User: The target is single insulin-like growth factor-binding domain protein-2 from Centruroides: MIQVTMMRILFFLVYSFLSLSQSKSIDEIVCSCENVSCPPSQSCSFGKTRDICNCCYICAKGPNEECGGIYNYAGTCANGLKCKPHESLKQLPGKCVDK

The starting nanobody, numbered sequentially along its chain, is: QVQLQESGGGLVQAGGSLRLSCAASGTTFSNLIPGWYRQAPGKEREFVAAILSSRNTEYADSVKGRFTISRDNAKNTVYLQMNSLKPEDTAVYYCAVVEYNFAYHDYSEYWGQGTQVTVSS

Co-folded model of the target and the binder:
């Protein structure tokens, strides 16, 4: 039995009704910009970068903030910083440190 | 809340094959970055494989060419096909997923309880 959350049932039912037998609109399901609402422009203390799917601008990570991980899911360090990998498992987030 | 259920582990002879499954509930797979990790007795947990898309997968060097990760988004399930198994592949295998929140650009990590794989010589 495929479990679907209550919050997604309403959207899924409407979407299914209108797009039965439609294929997905982009290459892969994980990175679909069509389903992403980018947040409004915001002030970022350490500049901006792209999110994991290159859909939206997000704030770059500052000193000692989490960064990297597999597929860069924790984000990118600001200019002047580098992402020091997690000590034992580089697929988990590291920390932004001075270059 | 994402919940993960691994299955498919067991005892197999060296050179054999197993297919692990990890079924996710509580969300759709479109926002998840699934992966497999393993931990042998007395060792630290290590990376095995992860999948962002059918064309964007990562493997540990020790399993490249032998293991294949795949996903079935309709079933909210990720698979690890393990071929040419060796005794050093003996470990508890954990499914892990990262749920990425595009609205706030944050993430949550979820782990399964693990499934034992034992490869006898």
């Amino acid at each position: 039995m495929i479990q679907v959350t209550m919050m997604r049932i309403l959207f899924f039912l409407v979407y299914s009704f209108l797009s039965l037998s439609q294929s997905k609109s982009i290459d892969e399901i994980v990175c679909s910009c069509e389903n992403v609402s980018c947040p409004p422009s915001q002030s970022c203390s350490f500049g901006k970068t792209r999110d994991i799917c290159n859909c939206c601008y997000i704030c770059a990570k500052g000193p000692n903030e989490e960064c990297g991980g597999i597929y860069n899911y924790a984000g990118t360090c600001a200019n002047g910083l580098k992402c020091k990998p997690h000590e034992s498992l580089k697929q988990l987030p590291g920390k932004c440190v001075d270059k | 809340q994402v919940q993960l259920q691994e299955s498919g582990g067991g005892l197999v002879q060296a050179g054999g094959s197993l297919r692990l499954s990890c079924a996710a509930s509580g969300t759709t797979f479109s926002n998840l970055i699934p992966g497999w990790y393993r931990q042998a007795p007395g060792k630290e947990r290590e990376f095995v494989a992860a999948i962002l898309s059918s064309r964007n997968t990562e493997y540990a060097d020790s399993v490249k060419g032998r293991f294949t990760i795949s996903r079935d988004n309709a079933k909210n399930t990720v698979y690890l096909q393990m071929n040419s198994l060796k005794p050093e592949d003996t470990a508890v295998y954990y499914c892990a997923v990262v749920e990425y929140n595009f609205a706030y650009h944050d993430y949550s990590e979820y782990w399964g309880q693990g499934t034992q794989v034992t490869v006898s010589s």

Model: Every structure and binding outcome here is computed, and none has been checked by experiment.

User: Should I prioritize N31S+I51V+L52V when choosing which binders to make?

Model: No, predicted binding falls, so the starting design remains the incumbent. In its CDR2, Leu52 packs against the target's Tyr71 and Ile51 grazes that ring, while Asn31 in CDR1 has no steady partner. The variant cannot be placed reliably. Valine may be too short at 52, but these edits are not separated.

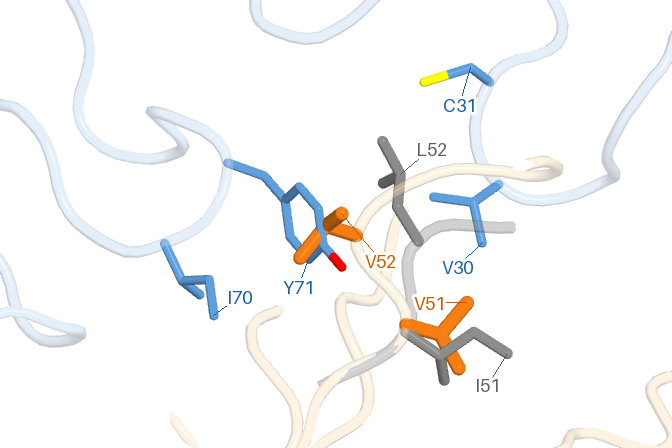
L52V and I51V, overlaid on the earlier pose near the target's Val30, Ile70 and Tyr71, with old side chains gray, new ones orange and target residues blue. These views use one predicted model apiece and draw its polar contacts as dashes; only those that persist from model to model count as bonds in the text.

User: Will P34M let the binder engage the target more strongly?

Model: No, the prediction is weaker engagement. Pro34 makes no lasting target contact, yet methionine leaves the binding mode uncertain. Contacts do not explain this; proline's rigid ring may help shape CDR1.

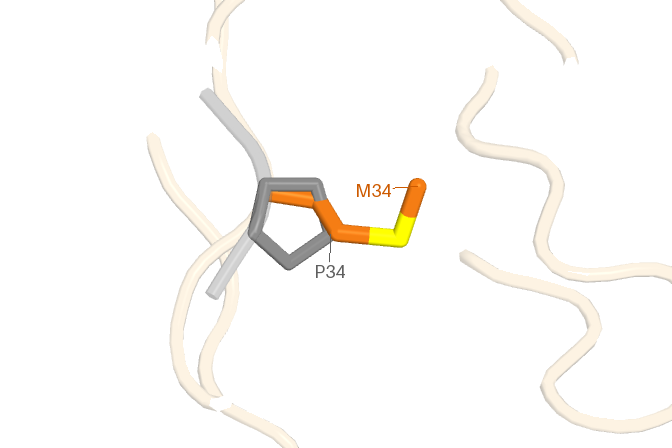
P34M overlaid on the earlier pose, with no target residue near enough to draw.

User: Which direction does affinity move with N56L+T57V?

Model: Downward, as predicted. In CDR2, Asn56 lies against the target's Tyr71 and forms a backbone hydrogen bond to it, while Thr57 only brushes it. Both edits remove polar groups, and no dependable pose emerges to show which matters.

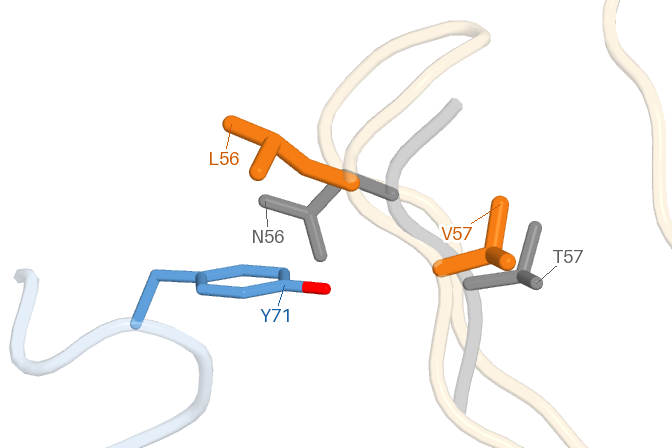
N56L and T57V beside the target's Tyr71.

User: Should I prioritize E58W+Y107S?

Model: No, predicted binding drops steeply. Glu58 in CDR2 rests on the target's Ile70 and Tyr71. Tyr107 in CDR3 hydrogen-bonds to the target's Glu66 and packs against its Tyr73, Ala74 and Pro93. The variant has no well-defined pose. Serine lacks tyrosine's reach and tryptophan may crowd its site, so either could be responsible.

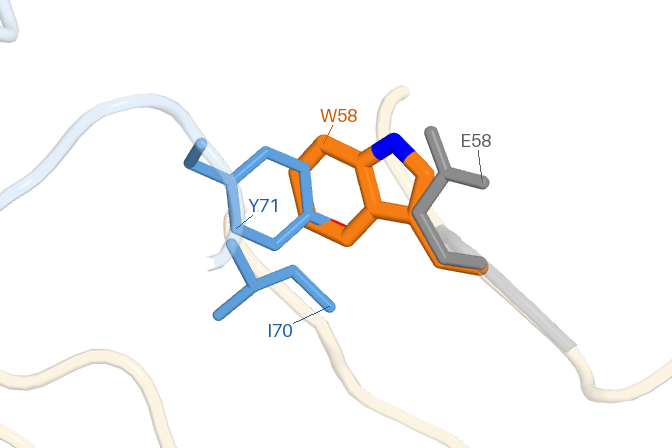
E58W overlaid on the earlier pose by the target's Ile70 and Tyr71.

User: Will E58F alone strengthen engagement?

Model: No, it is expected to be far weaker. With phenylalanine in place of the glutamate against the target's Ile70 and Tyr71, the complex no longer models convincingly. Despite those hydrophobic neighbours, the site seems unsuited to a bulky ring.

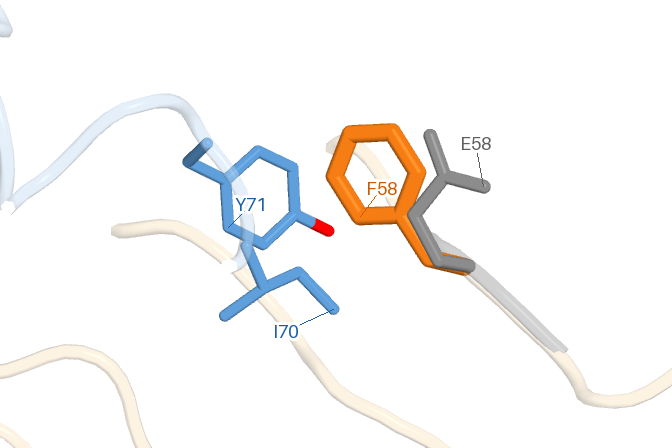
E58F overlaid on the earlier pose by the target's Ile70 and Tyr71.

User: Where does affinity go with E58Q?

Model: Upward in the prediction, and this variant becomes the incumbent. Gln58 packs on the target's Ile70 and Tyr71 just as glutamate does. The likely benefit is keeping a slender, polar shape while shedding a charge next to nonpolar surface.

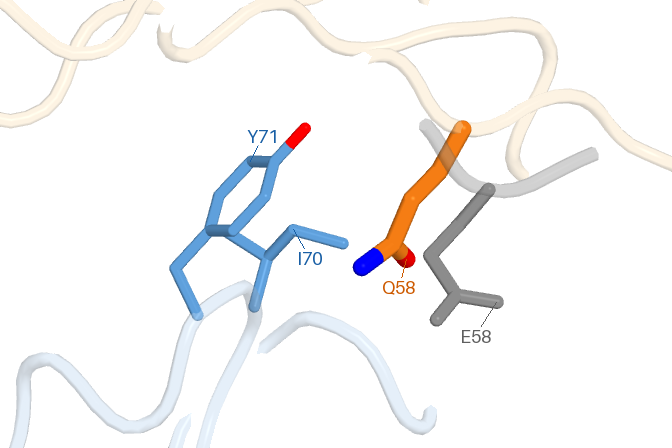
E58Q beside the target's Ile70 and Tyr71.

User: Is S54D+E109R worth prioritizing?

Model: No, computed binding declines. Position 54 in CDR2 has no steady contact as either residue. In CDR3, Glu109 hydrogen-bonds to the target's Tyr73 and packs against it; arginine keeps the bond but leans on the target's Leu92 instead. The altered packing or either new charge could be the cost.

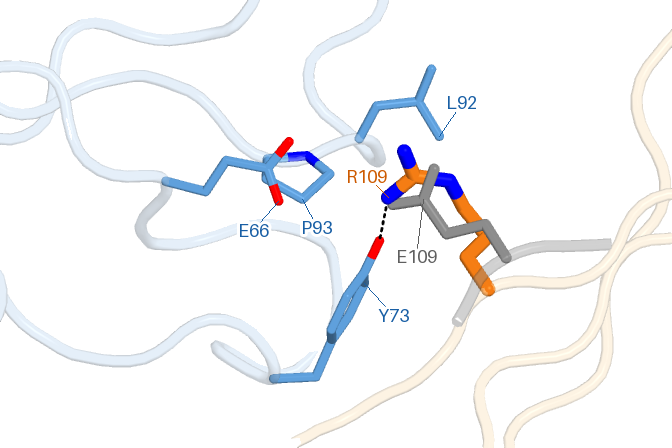
E109R among the target's Glu66, Tyr73, Leu92 and Pro93.

User: Will T57S+Y100F give stronger engagement?

Model: No, the modelled engagement is much weaker. Ser57 still skims the target's Tyr71, and Phe100 in CDR3 keeps tyrosine's packing on the target's Ile52 and Tyr73. The pose shifts, however, bringing the binder's Ser53 onto the target's Asp27 and its Arg71 onto the target's Ile26. The missing tyrosine hydroxyl may matter, but the local contacts do not account for so large a loss.

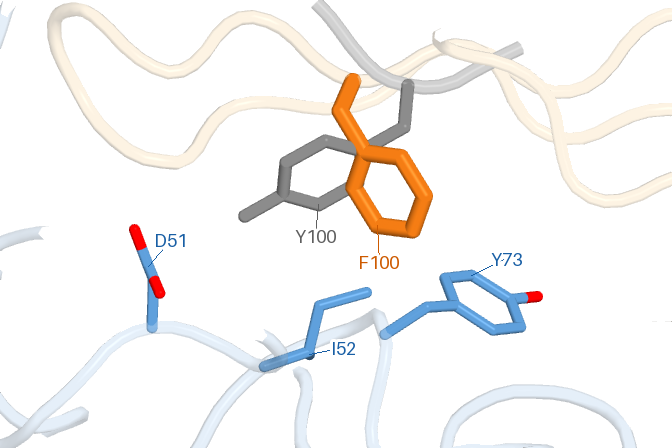
Y100F near the target's Asp51, Ile52 and Tyr73.

User: Which way does I51F+R55K move affinity?

Model: Sharply downward, by prediction. The binder's Ile51 makes only glancing contact with the target's Tyr71, and Arg55 has no regular partner, yet the variant finds no reliable placement. A larger residue at 51 might distort CDR2, though the lysine cannot be ruled out.

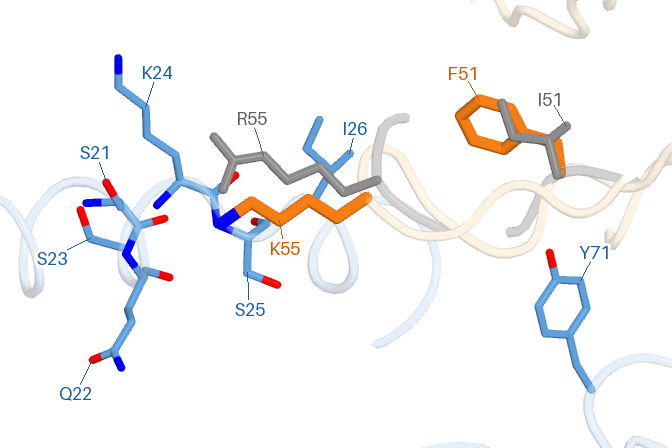
R55K and I51F overlaid on the earlier pose, with the target's Ser21 through Ile26 and Tyr71.

User: Should I prioritize N31I+E109L?

Model: Yes, predicted binding rises, making this the incumbent. Ile31 gives CDR1 a new hydrophobic contact with Val30, in a target helix. Leu109 gives up glutamate's hydrogen bond to the target's Tyr73 and only grazes that residue and Leu92. The binder's Phe102 gains the target's Asp51, while its Gln58 and Tyr107 lose the target's Ile70 and Pro93, respectively. New packing and the removed charge may both help, and the bond from 109 appears dispensable.

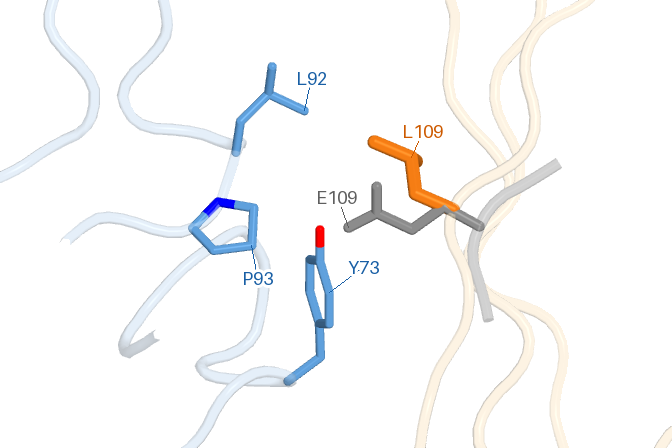
E109L near the target's Tyr73, Leu92 and Pro93.

User: Will I33K+Y100H+A103T make the binder engage more strongly?

Model: No, far less strongly in the model. In the incumbent, Ile33 of CDR1 presses on the target's Tyr71, Tyr100 packs on the target's Ile52, and Ala103 of CDR3 lightly meets the target's Pro39. The variant's pose is unresolved. Putting a charge and a smaller, more polar ring into hydrophobic contacts is a plausible cause.

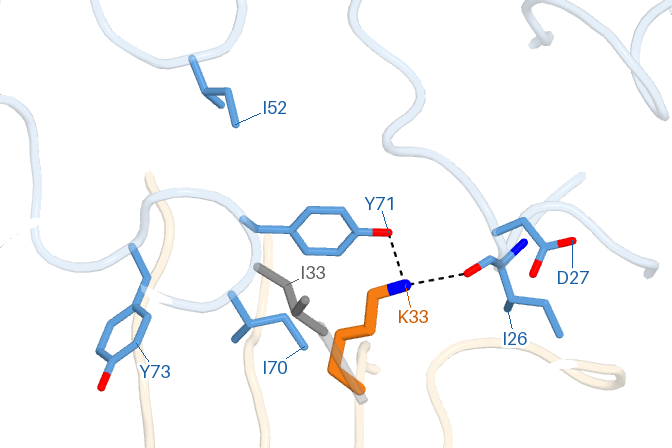
I33K near the target's Ile52, Ile70, Tyr71 and Tyr73.

User: How does affinity respond to L52F+T57V+H105G?

Model: It is predicted to go up, and the variant takes over as incumbent. Where Leu52 packs only on the target's Tyr71, phenylalanine also reaches its Val30, Cys31 and Ile52. Val57 still just brushes Tyr71, and Gly105 in CDR3 loses most of histidine's contact with the target's Pro39 and Ile58.

Elsewhere, the binder's Gln58 replaces its Ala50 against the target's Ile70, while its Tyr100 and Phe102 gain the target's Asp51 and Cys55, respectively. The ring at 52 filling a hydrophobic patch is an appealing explanation, though it is not tested alone.

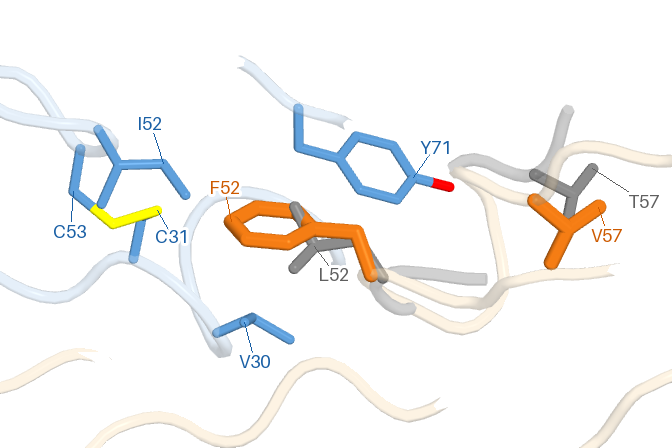
L52F and T57V with the target's Val30, Cys31, Ile52 and Tyr71.

User: Should N56E+F102N+Y107V be a priority?

Model: No, expected binding falls a long way. The incumbent's Asn56 bonds to the target's Tyr71, Phe102 covers its Val36, Asp51, Cys53 and Cys55, and Tyr107 links its Glu66 with Tyr73, Ala74 and Pro93. No trustworthy pose remains. Removing both CDR3 rings probably sacrifices much packing, and the added charge at 56 may contribute.

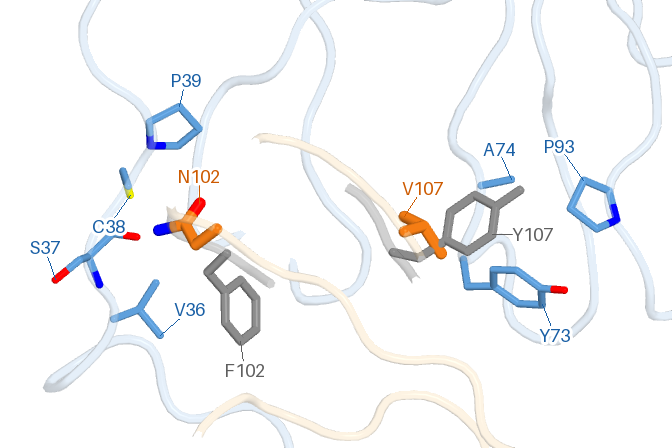
F102N and Y107V overlaid on the earlier pose, with the target's Val36, Pro39, Tyr73 and Pro93.

User: Will S53L+N56P+N101D strengthen engagement?

Model: No, it is predicted to be about as strong, so the incumbent stays. Binder position 53 trades the target's Val30 for Glu28. Pro56 keeps the backbone hydrogen bond to the target's Tyr71 but loses the packing, and position 101 remains without a steady partner. The binder's Ala50 and Arg55 pick up the target's Ile70 and Tyr71, while its Phe52 loses the target's Val30 and its Ala103 loses a backbone bond to the target's Ser37. These shifts seem to cancel.

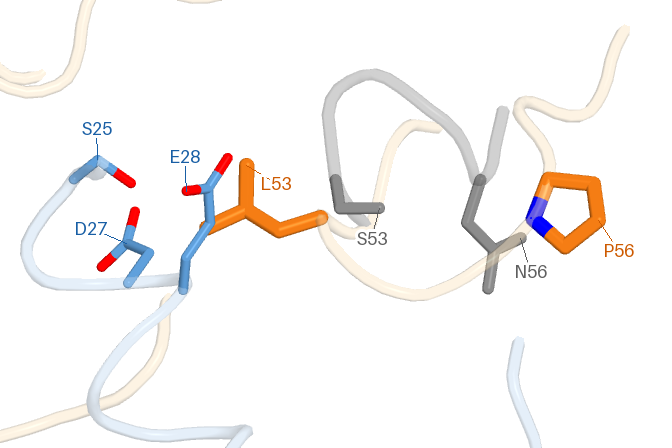
S53L and N56P, with the old binder overlaid on the new pose, near the target's Ser25, Asp27 and Glu28.

User: Which direction does affinity take with T28I+S54G?

Model: The computed affinity stays about where it is, and these edits are not kept. Neither position holds a target contact before or after. The binder's Ile33 gains the target's Ile52 while its Phe52 loses the target's Val30, apparently an even trade.

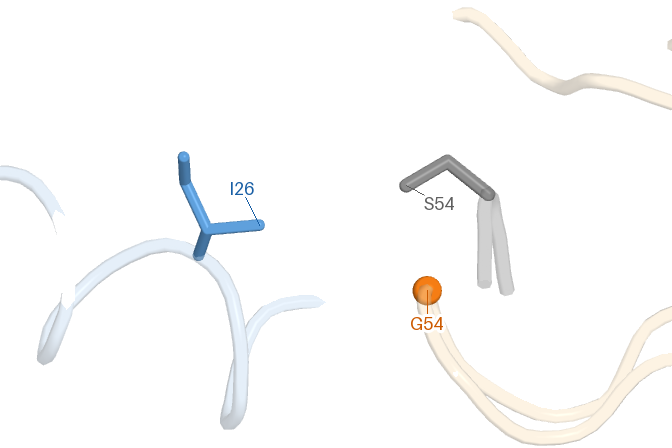
S54G near the target's Ile26.

User: Should I prioritize A103M+Y104N?

Model: Yes, modelled binding improves, and this is the new incumbent. Met103 exchanges alanine's backbone hydrogen bond with the target's Ser37 for packing on Ser37 and Pro39, a loop surface its flexible side chain may suit. Binder position 104 stays marginal, brushing the target's Ile58 instead of Pro39.

The binder's Phe52 gains a backbone hydrogen bond to the target's Tyr71, and its Tyr100 bonds to the backbone of the target's Ile52. Its Ala50 again replaces Gln58 against the target's Ile70, and its Ser53 leaves the target's Val30. The pair seems to reseat neighbouring loops, so neither edit earns sole credit.

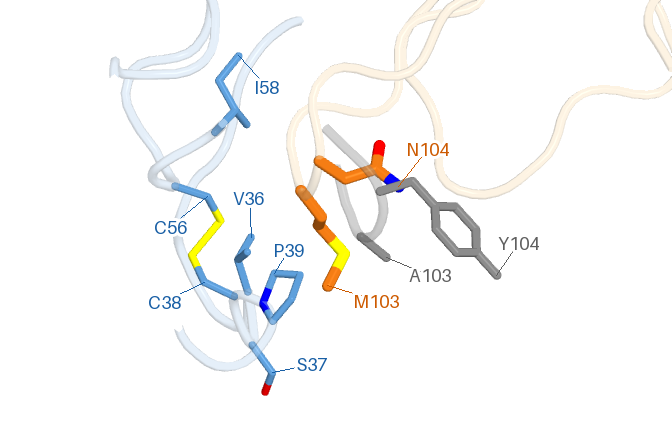
A103M and Y104N near the target's Ser37, Pro39 and Ile58.

User: Will F52V+Y100W+Y107I let it engage more strongly?

Model: No, the prediction is much weaker engagement. The incumbent's Phe52 spans the target's Val30, Cys31, Ile52 and Tyr71. Its Tyr100 and Tyr107 flank the target's Tyr73 and hydrogen-bond to the target's Ile52 backbone and Glu66, respectively. The variant cannot be positioned with any certainty. All the replacements are hydrophobic, which suggests that shape and hydrogen bonding matter here too.

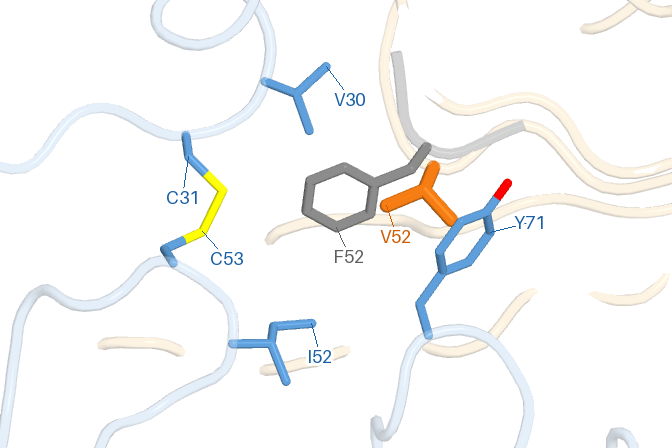
F52V overlaid on the earlier pose by the target's Val30, Cys31, Ile52 and Tyr71.

User: Which way does affinity move with F52L+Q58D+N104E?

Model: Far downward, according to the prediction. Leu52 keeps the target's Val30 and Tyr71 but loses its Cys31 and Ile52, along with the backbone bond to Tyr71. Asp58 still packs on Tyr71 and adds a hydrogen bond to it, while Glu104 drifts off the target's Ile58.

The binder's Ile33 gains the target's Ile52, but its Ala50 loses the target's Ile70, and its Tyr100 loses both the backbone bond and the target's Tyr73. Thinner packing and renewed negative charge at 58 probably outweigh the new bond.

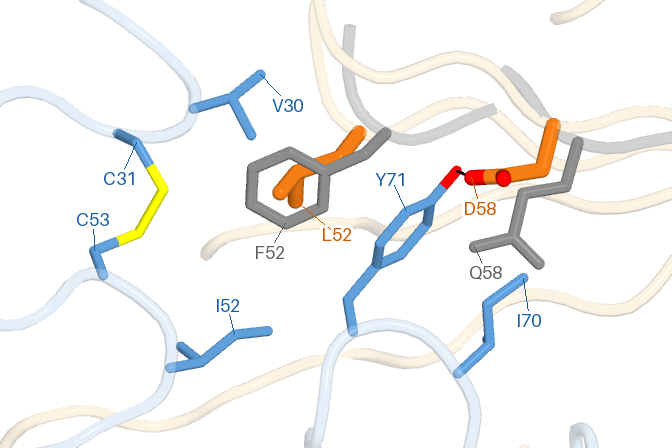
F52L and Q58D near the target's Val30, Ile52, Ile70 and Tyr71.

User: Which design comes out best, and what does this target want?

Model: The best carries N31I+L52F+T57V+E58Q+A103M+Y104N+H105G+E109L. It is predicted to bind far better than the start, with a confidently modelled interface.

Its sequence is: QVQLQESGGGLVQAGGSLRLSCAASGTTFSILIPGWYRQAPGKEREFVAAIFSSRNVQYADSVKGRFTISRDNAKNTVYLQMNSLKPEDTAVYYCAVVEYNFMNGDYSLYWGQGTQVTVSS

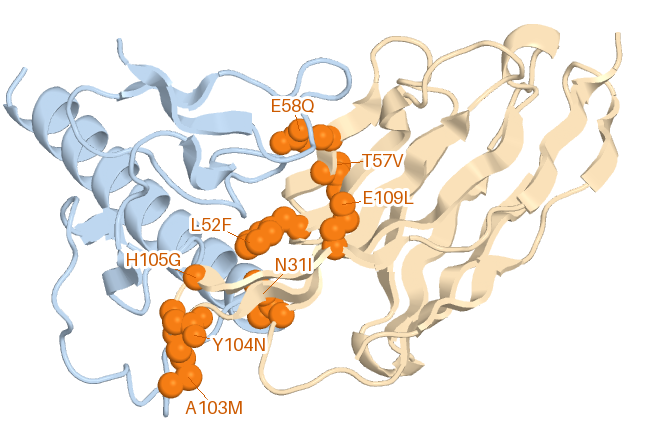
The whole final complex, with the target pale blue, the binder pale orange and side chains that differ from the start as orange spheres.

The predictions favor enclosing the target's Tyr71 with the binder's Ile33, Phe52, Asn56 and Gln58, backed by main-chain hydrogen bonds. They favor an aromatic ring at binder position 52 and a hydrophobic residue at 31, together covering the target's Val30 and Ile52. At binder position 58, the best-isolated lesson, a neutral amide beats both glutamate and phenylalanine.

In CDR3, they favor keeping Tyr100 and Tyr107, which combine packing around the target's Tyr73 with hydrogen bonds, and Phe102 against the target's Cys53 and Cys55. Met103 adds packing on the target's Ser37 and Pro39, and an uncharged leucine is acceptable at 109. The framework's Tyr37 and Phe47 meet the target's Gln91, but are never varied.

The predictions argue against replacing the binder's Pro34 with methionine or putting bulky rings at 58. On the evidence of combined edits, they also disfavor shrinking position 52, changing Ile51, replacing the CDR3 aromatics at 100, 102 and 107, or adding charge beside the target's Tyr71.